The target was a KaiB domain-containing protein.

Target sequence: MNDTTSEDPVPETDPDRDPNHYHLRLYVAGQTTKSLAAMTNLKRFCEEHLAGRYDIEVVDLMKNPQLAAGDQILAIPTLVRRLPSPLKRIIGDLSNTEKVLVGLDIRPRADQP

Starting antibody Fv, numbered sequentially along each chain: VH: QVQLQESGPGLVKPSETLSLTCTVSGFSISGNDWHWVRQAPGKGLEWLGVIDYSGITVYNTPFTSRLTISVDTSKNQFSLKLSSVTAADTAVYYCARARYRRNMHWGQGTLVTVSS VL: EIVLTQSPDFQSVTPKEKVTITCRASQSVYFLLHWYQQKPDQSPKLLIKHTDTLESGIPSRFSGSGSGTDFTLTINSLEAEDAATYYCQQALEKPLTFGQGTKLEIK

Modelled complex:
């Protein structure tokens, strides 16, 4: 009985290989008002502009401070687009939708007024 | 399509090492976080640990001295070793894929019984 | 460690009724909560991610709501195939933790 080879075609659900799929990481420091605002704004932004094509990871630097140096995080909160490459960053509570779209080089969902 | 399949001995003697392999198909093992979760008969789900895309492992506190999770990229597999097992380690063991969202997509599970 | 407490532990339900299952976290998990369905002798299946986003292929009678510490899974108009155990899972921090489960049976 032979193992399935690693050369099999990539299934349609592999977001690491979809150039229209966004991997987003939000760095926060505890449960401050600014962190909560960033969380709320991020989810709203993703559902409005990236529905069906995003993943969100949240990193709390109060609990994992070593991760700040590895990802070169200089301010809190910071949103990082890790994929597609190259890496993009936005600092702040993400309240300005246009700045987030531009800063992360995200094409808005087509044909919306 | 089956994308995660656990394999290994179904019976392990007390004090020995439980060893399981998860074979990944349809996805590259690189670029993902790979989890092990278990479920004792009639009980709930217990997270054991993860090896992330960068090779860093995090184990649930009760298992830090006994658990090893590793990756073999050449075989597109990751594995679990749990040393010094007792009857309390009898469970269905699941491997799972996740990244960023930490929501899991699970394998079929394999029952491991610890008994003399 | 974040403890998730589901309610109820068990519920016997009639088809076509609305079913509500709750999950309470010991500290805020924001929106980072997922729901799984597990039928007997099967692996868990993802139903809802990030509180309220329905996974592809899951019937629209399933929905989720909540935030922070209080979350709800709702099944509108229960079907016989929905008899299963349901688990919530927090995705904020490691160790990842699950609720103790809610078993639904058809009566």
């Amino acid at each position: 009985m032979n193992d399935t080879t690693s050369e099999d075609p990539v299934p349609e659900t592999d977001p690491d290989r979809d150039p229209n799929h966004y991997h987003l990481r939000l760095y926060v420091a505890g449960q401050t008002t600014k962190s909560l605002a960033a969380m709320t704004n991020l989810k709203r932004f993703c559902e409005e502009h990236l529905a069906g094509r995003y993943d969100i990871e949240v990193v709390d630097l109060m609990k994992n401070p070593q991760l700040a140096a590895g990802d070169q995080i200089l301010a809190i909160p910071t949103l990082v687009r890790r994929l597609p490459s190259p890496l993009k960053r936005i600092i702040g509570d993400l309240s300005n939708t246009e700045k987030v779209l531009v800063g992360l080089d995200i094409r808005p969902r087509a044909d919306q007024p | 399509q089956v994308q995660l399949q656990e394999s290994g001995p179904g019976l392990v003697k007390p004090s020995e090492t439980l060893s399981l392999t998860c074979t990944v198909s349809g996805f590259s093992i690189s670029g993902n976080d790979w989890h092990w979760v278990r479920q004792a008969p009639g009980k709930g789900l217990e997270w054991l640990g993860v090896i992330d895309y960068s090779g860093i492992t995090v184990y649930n506190t009760p298992f830090t001295s006994r658990l090893t999770i590793s990756v073999d990229t050449s075989k597109n597999q990751f594995s679990l070793k749990l040393s010094s097992v007792t009857a309390a380690d009898t469970a269905v063991y699941y491997c799972a894929r996740a990244r960023y969202r930490r929501n899991m997509h699970w394998g079929q599970g394999t029952l491991v019984t610890v008994s003399s | 460690e974040i403890v998730l407490t589901q309610s109820p532990d068990f519920q016997s339900v009639t088809p076509k009724e609305k079913v509500t299952i709750t999950c309470r976290a010991s500290q805020s998990v924001y929106f980072l909560l997922h729901w799984y369905q597990q039928k007997p002798d099967q692996s868990p299946k993802l139903l809802i991610k990030h509180t309220d986003t329905l996974e592809s292929g899951i019937p629209s009678r399933f929905s989720g709501s909540g935030s922070g510490t209080d979350f709800t899974l709702t099944i509108n108009s229960l079907e016989a195939e929905d008899a299963a155990t349901y688990y919530c899972q927090q995705a904020l921090e490691k160790p990842l933790t699950f609720g103790q489960g809610t078993k639904l049976e058809i009566k």

All structures and binding effects here were computed, and none was measured experimentally.

Round 1 combined heavy R102K with light T53V, and predicted recognition of the target improved. In CDR-H3, heavy 102 traded a salt bridge with target E57 for packing against D55. In CDR-L2, valine settled against target E47, which threonine had only grazed, while light Y30 gained a hydrogen bond to target D60. Neither replacement could be credited alone, and both entered the current lead.

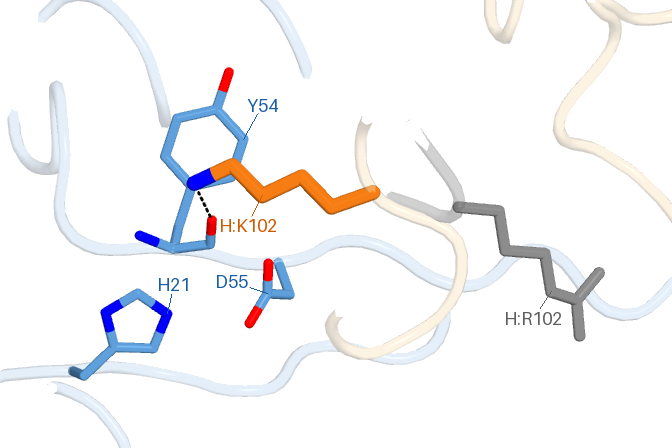
Heavy R102K is overlaid on the new pose, with the old side chain gray, the new one orange, and target H21, Y54 and D55 blue. Here and below, any dashes link polar atoms that lie close in one sampled model; the text goes by what most predictions agree on, which may be fewer bonds.

Round 2 introduced heavy N32D and Y100P with light L32F and E93D. Computed affinity turned out far lower. Proline gave up the tyrosine's packing against target H23 and D55, and the shorter acid at light 93 lost its salt bridge to target K63. Although light F32 reached more hydrophobic surface, the binder shifted and lost hydrogen bonds to target D60 and K63.

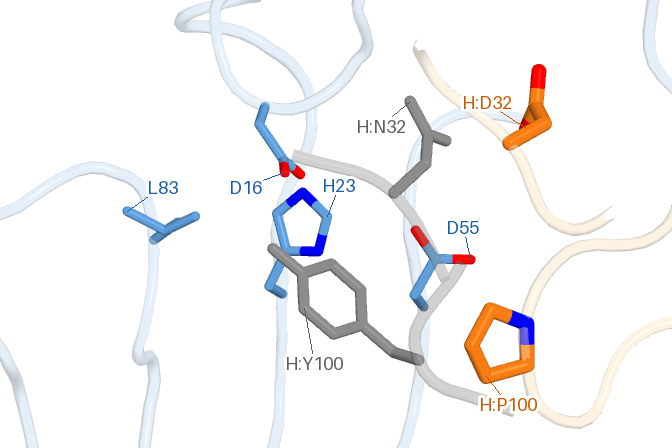
Heavy Y100P and N32D are shown with target D16, H23, D55 and L83.

With heavy V58Y, R99V, Y100L and K102R in round 3, the binder was expected to bind less avidly. Heavy V99 could not keep the salt bridge to target D16, and heavy 100 and 102 both lost their packing against target D55. Heavy 58 made no lasting contact as either residue.

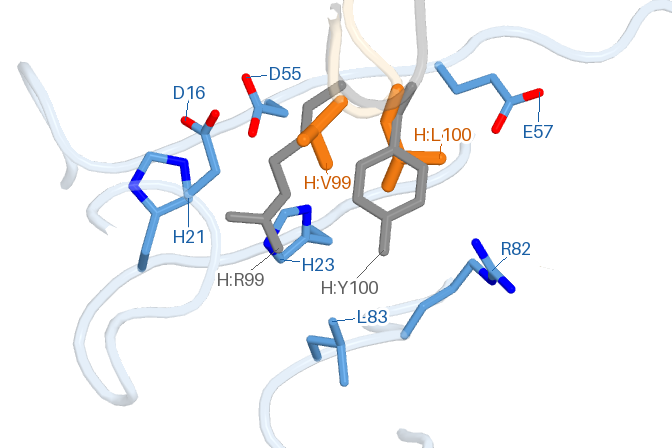
Heavy Y100L and R99V appear with target D16, H21, H23 and D55.

Round 4 tested light F31I alone, and the modelled complex held less tightly than the current lead. This CDR-L1 phenylalanine had rested against target M39, K43 and I56, spanning a helix and a strand. Isoleucine kept only the helix contacts, suggesting that the ring's reach mattered.

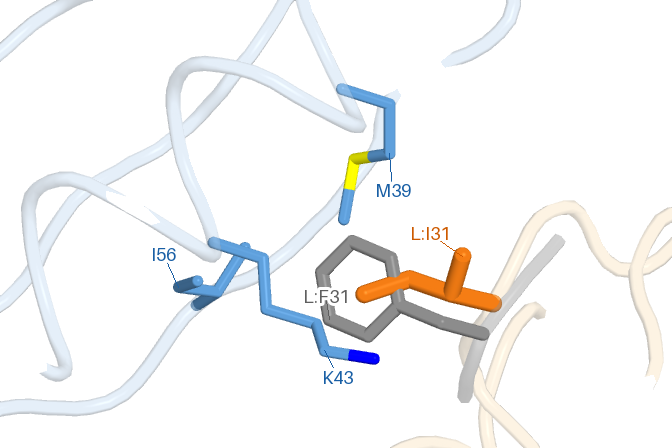
Light F31I is shown with target M39, K43 and I56.

The round 5 variant, light L32F with V53Y, was predicted to engage the target less strongly than the current lead. Light F32 added contact with target I56, and light Y53 with target K43. However, the binder moved, and light Q27 and Y30 lost hydrogen bonds to target K63 and D60. The added bulk may have disturbed the fit.

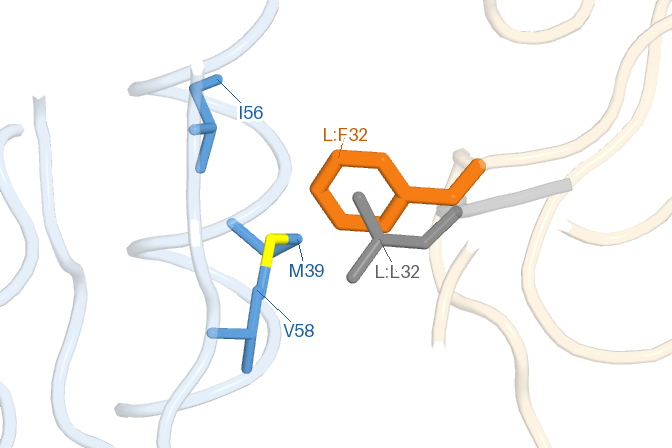
Light L32F appears with target M39, I56 and V58.

Round 6 paired heavy R99A with K102R, and modelled recognition improved. Alanine abandoned target D16 and H21, and the restored arginine only brushed target P15 and D55. The binder repositioned, shedding several other contacts but bringing heavy D33 into a salt bridge with target R25 and heavy Y53 against the same residue. The small alanine may have allowed this new seating. Both replacements were carried forward.

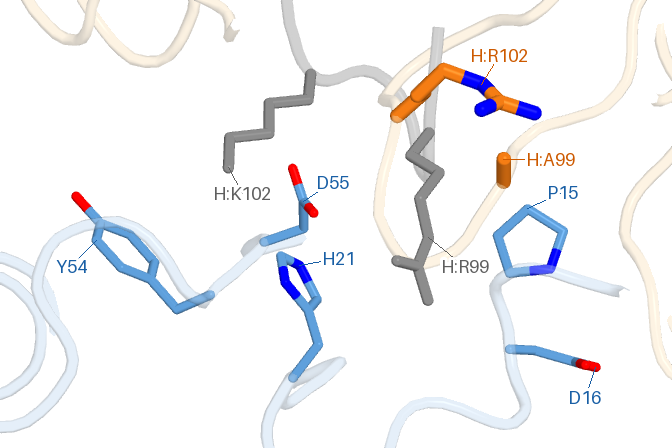
Heavy R99A and K102R are shown with target P15, D16, H21 and D55.

Following light Y30F in round 7, predicted affinity came out lower. The ring still lay against target Q31, L36 and M39, but without its hydroxyl it could not hydrogen-bond to Q31. More distant links also disappeared, including the salt bridge between heavy R101 and target D18, so the cost may not have been purely local.

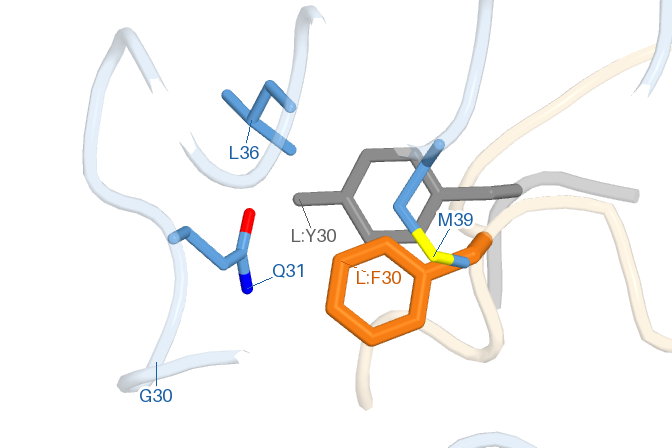
Light Y30F appears with target Q31, L36 and M39.

With heavy A99V and light K94Y in round 8, the binder was predicted to hold the target less avidly. In CDR-L3, tyrosine reached target N64 and L67 but surrendered the lysine's salt bridge to target E57. Heavy V99 added only glancing contact, and heavy R101 lost target D18 and H21. The lost charge pairs plausibly outweighed the new packing.

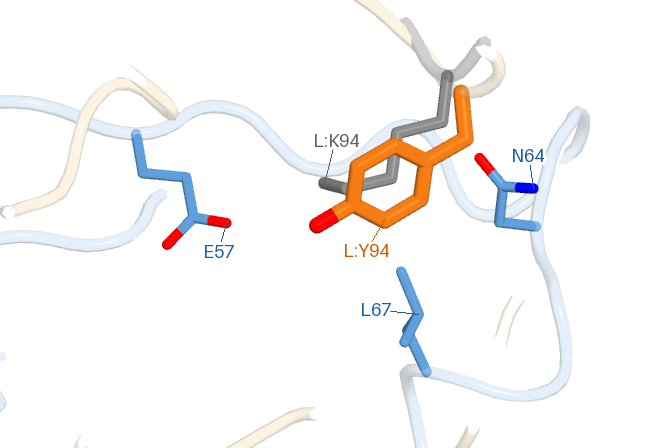
Light K94Y is shown with target E57, N64 and L67.

Round 9 combined heavy T57N and V58T with light Y30F and F31N. The computed complex was far weaker than that of the current lead. No reliable binding arrangement emerged, so new contacts could not explain the result. Polar asparagine may have been a poor substitute for the light F31 ring against target M39 and I56.

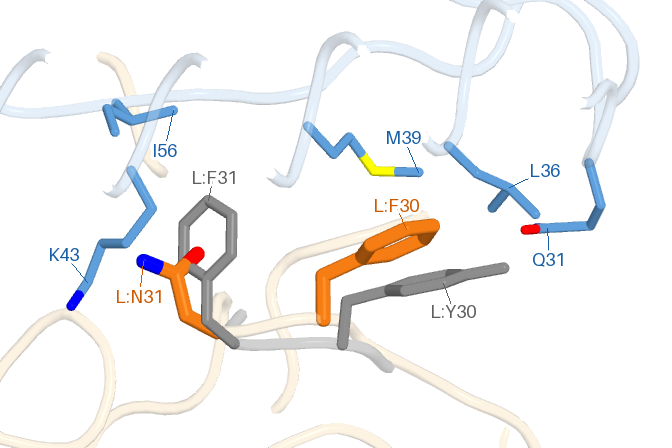
Light Y30F and F31N are laid onto the earlier pose beside target L36, M39, K43 and I56.

The round 10 variant carried heavy N32Y, Y100P and R101V with light Y30F. In the model, it engaged the target more strongly than the current lead. Heavy 32, previously idle in CDR-H1, now hydrogen-bonded to target D14 and leaned on D16. Heavy 100 moved from target D16, H23 and L83 to I56. Heavy 101 released target P15, D18 and H21, while heavy R102 gained a salt bridge to target D55. Light F30 kept its packing against target L36 and M39.

All four replacements were retained. Light Y30F had lost alone and heavy Y100P in a combination, so their effects either depended on context or were offset by their partners.

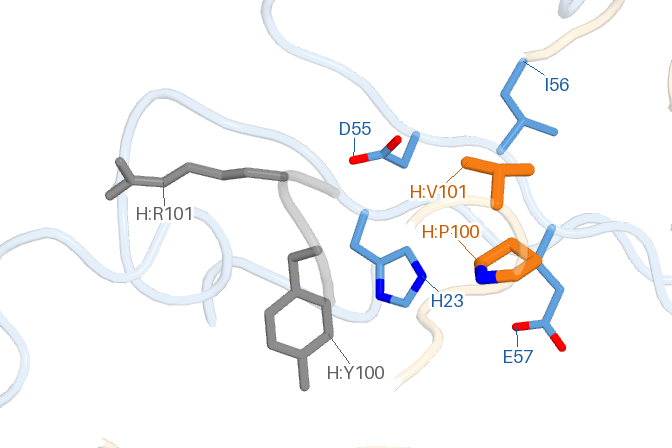
Heavy Y100P and R101V are overlaid on the new pose with target H23, D55, I56 and E57.

Round 11 made heavy P100Y and V101R with light D52V and K94P, and predicted recognition deteriorated sharply. The variant could not be placed on the target with confidence. The light replacements removed the charges that had paired with target K43 and E57, a plausible cause that could not be separated from the heavy reversions.

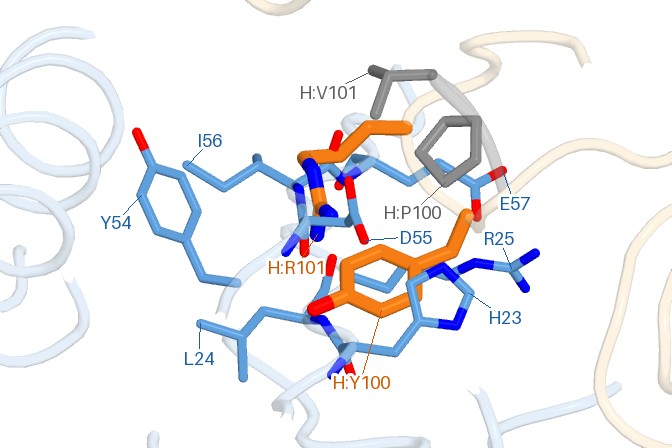
Heavy P100Y and V101R are laid onto the earlier pose near target H23, D55 and I56.

After light L32I and K94Y in round 12, modelled affinity turned out lower. Isoleucine touched target V58 just as leucine had. Tyrosine again exchanged the salt bridge with target E57 for contact with N64 and L67, and heavy R97 and R102 lost salt bridges too. The echo of round 8 suggested a preference for lysine at light 94, though neither round isolated it.

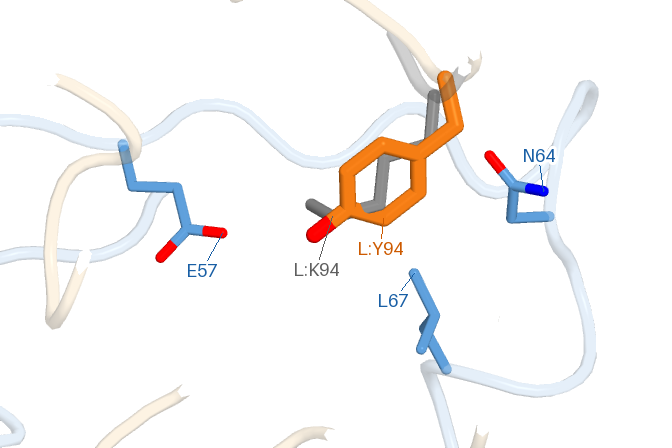
Light K94Y appears beside target E57, N64 and L67.

With light L32M in round 13, the binder was expected to bind more avidly. Leucine had contacted only target V58, whereas methionine lay along I56, E57 and V58, apparently outweighing a lost salt bridge between heavy R102 and target D55. Phenylalanine had also reached target I56, but in variants whose pose shifted, so a flexible, unbranched chain may have fitted this strand more easily. The replacement joined the current lead.

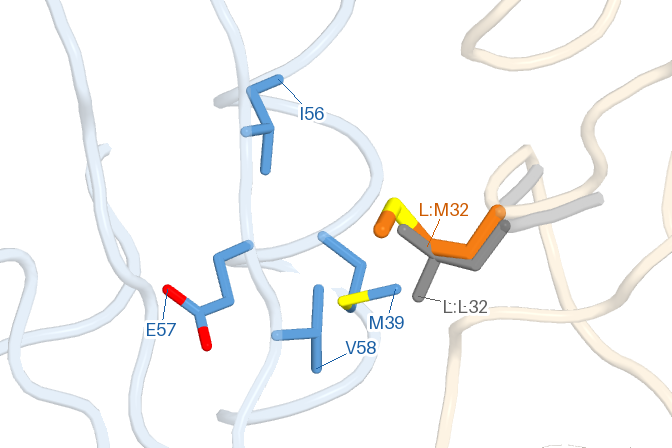
Light L32M is shown with target M39, I56, E57 and V58.

Round 14 paired heavy Y53D with V101T, and the predicted complex held far less tightly than the current lead. The CDR-H2 tyrosine had hydrogen-bonded to target G70 and D71 and rested against R82. Aspartate, shorter and perhaps repelled by target D71, kept none of this, and the binder shifted. Heavy T101 gained packing against target D55 and I56, evidently too little to compensate.

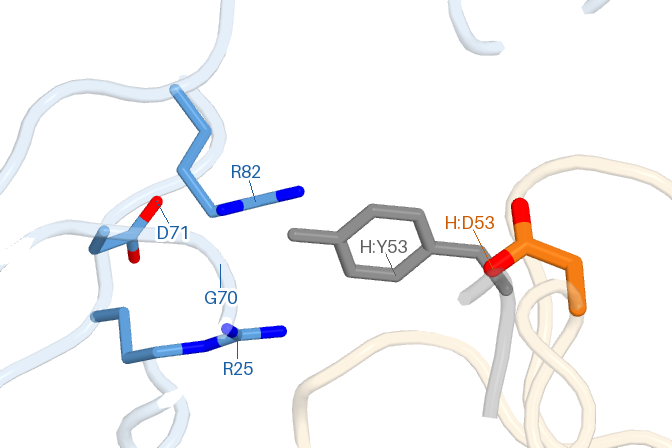
Heavy Y53D appears with target R25, G70, D71 and R82.

The heavy R97H variant of round 15 was computed to engage the target about as strongly as the current lead. Histidine lost the salt bridges to target D14 and D16, while heavy Y53 gained contact with target R25. Those bridges to a loop may have been worth little, or their loss was offset. The replacement was not kept.

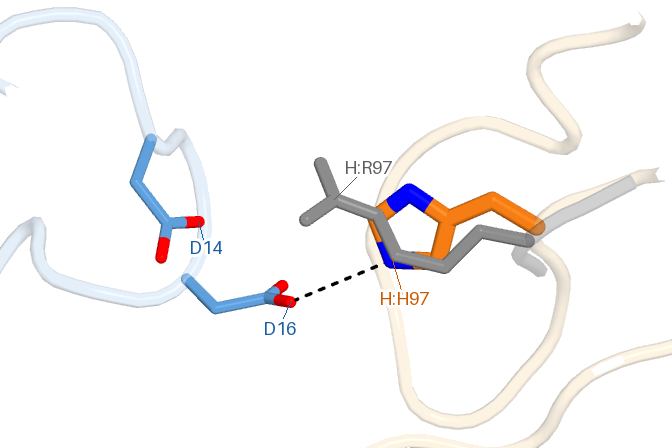
Heavy R97H is shown with target D14 and D16.

The best design came from round 13 and was predicted to bind far better than the start, with a confidently modelled interface. It carried heavy N32Y, R99A, Y100P and R101V with light Y30F, L32M and T53V, heavy 102 having returned to arginine.

Final sequence: VH: QVQLQESGPGLVKPSETLSLTCTVSGFSISGYDWHWVRQAPGKGLEWLGVIDYSGITVYNTPFTSRLTISVDTSKNQFSLKLSSVTAADTAVYYCARAAPVRNMHWGQGTLVTVSS VL: EIVLTQSPDFQSVTPKEKVTITCRASQSVFFMLHWYQQKPDQSPKLLIKHTDVLESGIPSRFSGSGSGTDFTLTINSLEAEDAATYYCQQALEKPLTFGQGTKLEIK

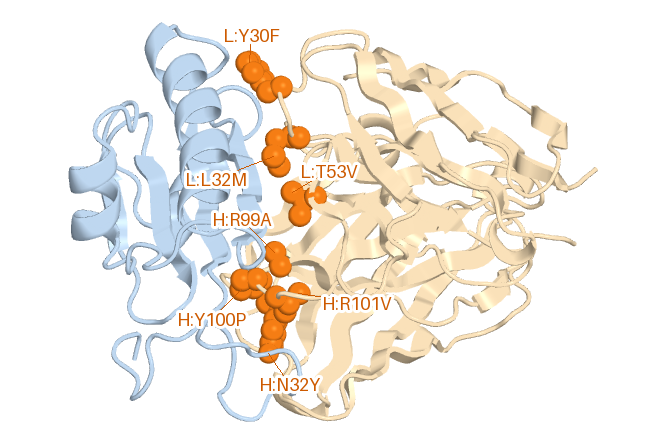
The final complex shows the target in pale blue and the binder in pale orange, with side chains changed from the start as orange spheres.

Overall, the predictions favored hydrophobic cover from CDR-L1 over target L36, M39, I56 and V58: aromatic rings at light 30 and 31 and a flexible methionine at light 32. Around this patch they favored complementary charges, with light D52, E93 and K94 facing target K43, K63 and E57, and heavy D33 facing target R25 and R82. They also favored tyrosines that both packed and hydrogen-bonded, at heavy 53 beside target G70 and D71 and at heavy 32 beside target D14, along with a small residue at heavy 99. Support for these charges and heavy positions came from contacts and combined replacements, so it was less direct.

The predictions disfavored variants that shrank light F31 or heavy Y53, broke the light chain's salt bridges, or put bulky rings at light 32 and 53 together. Extra local contact was no guarantee of a predicted gain when it cost established polar interactions elsewhere.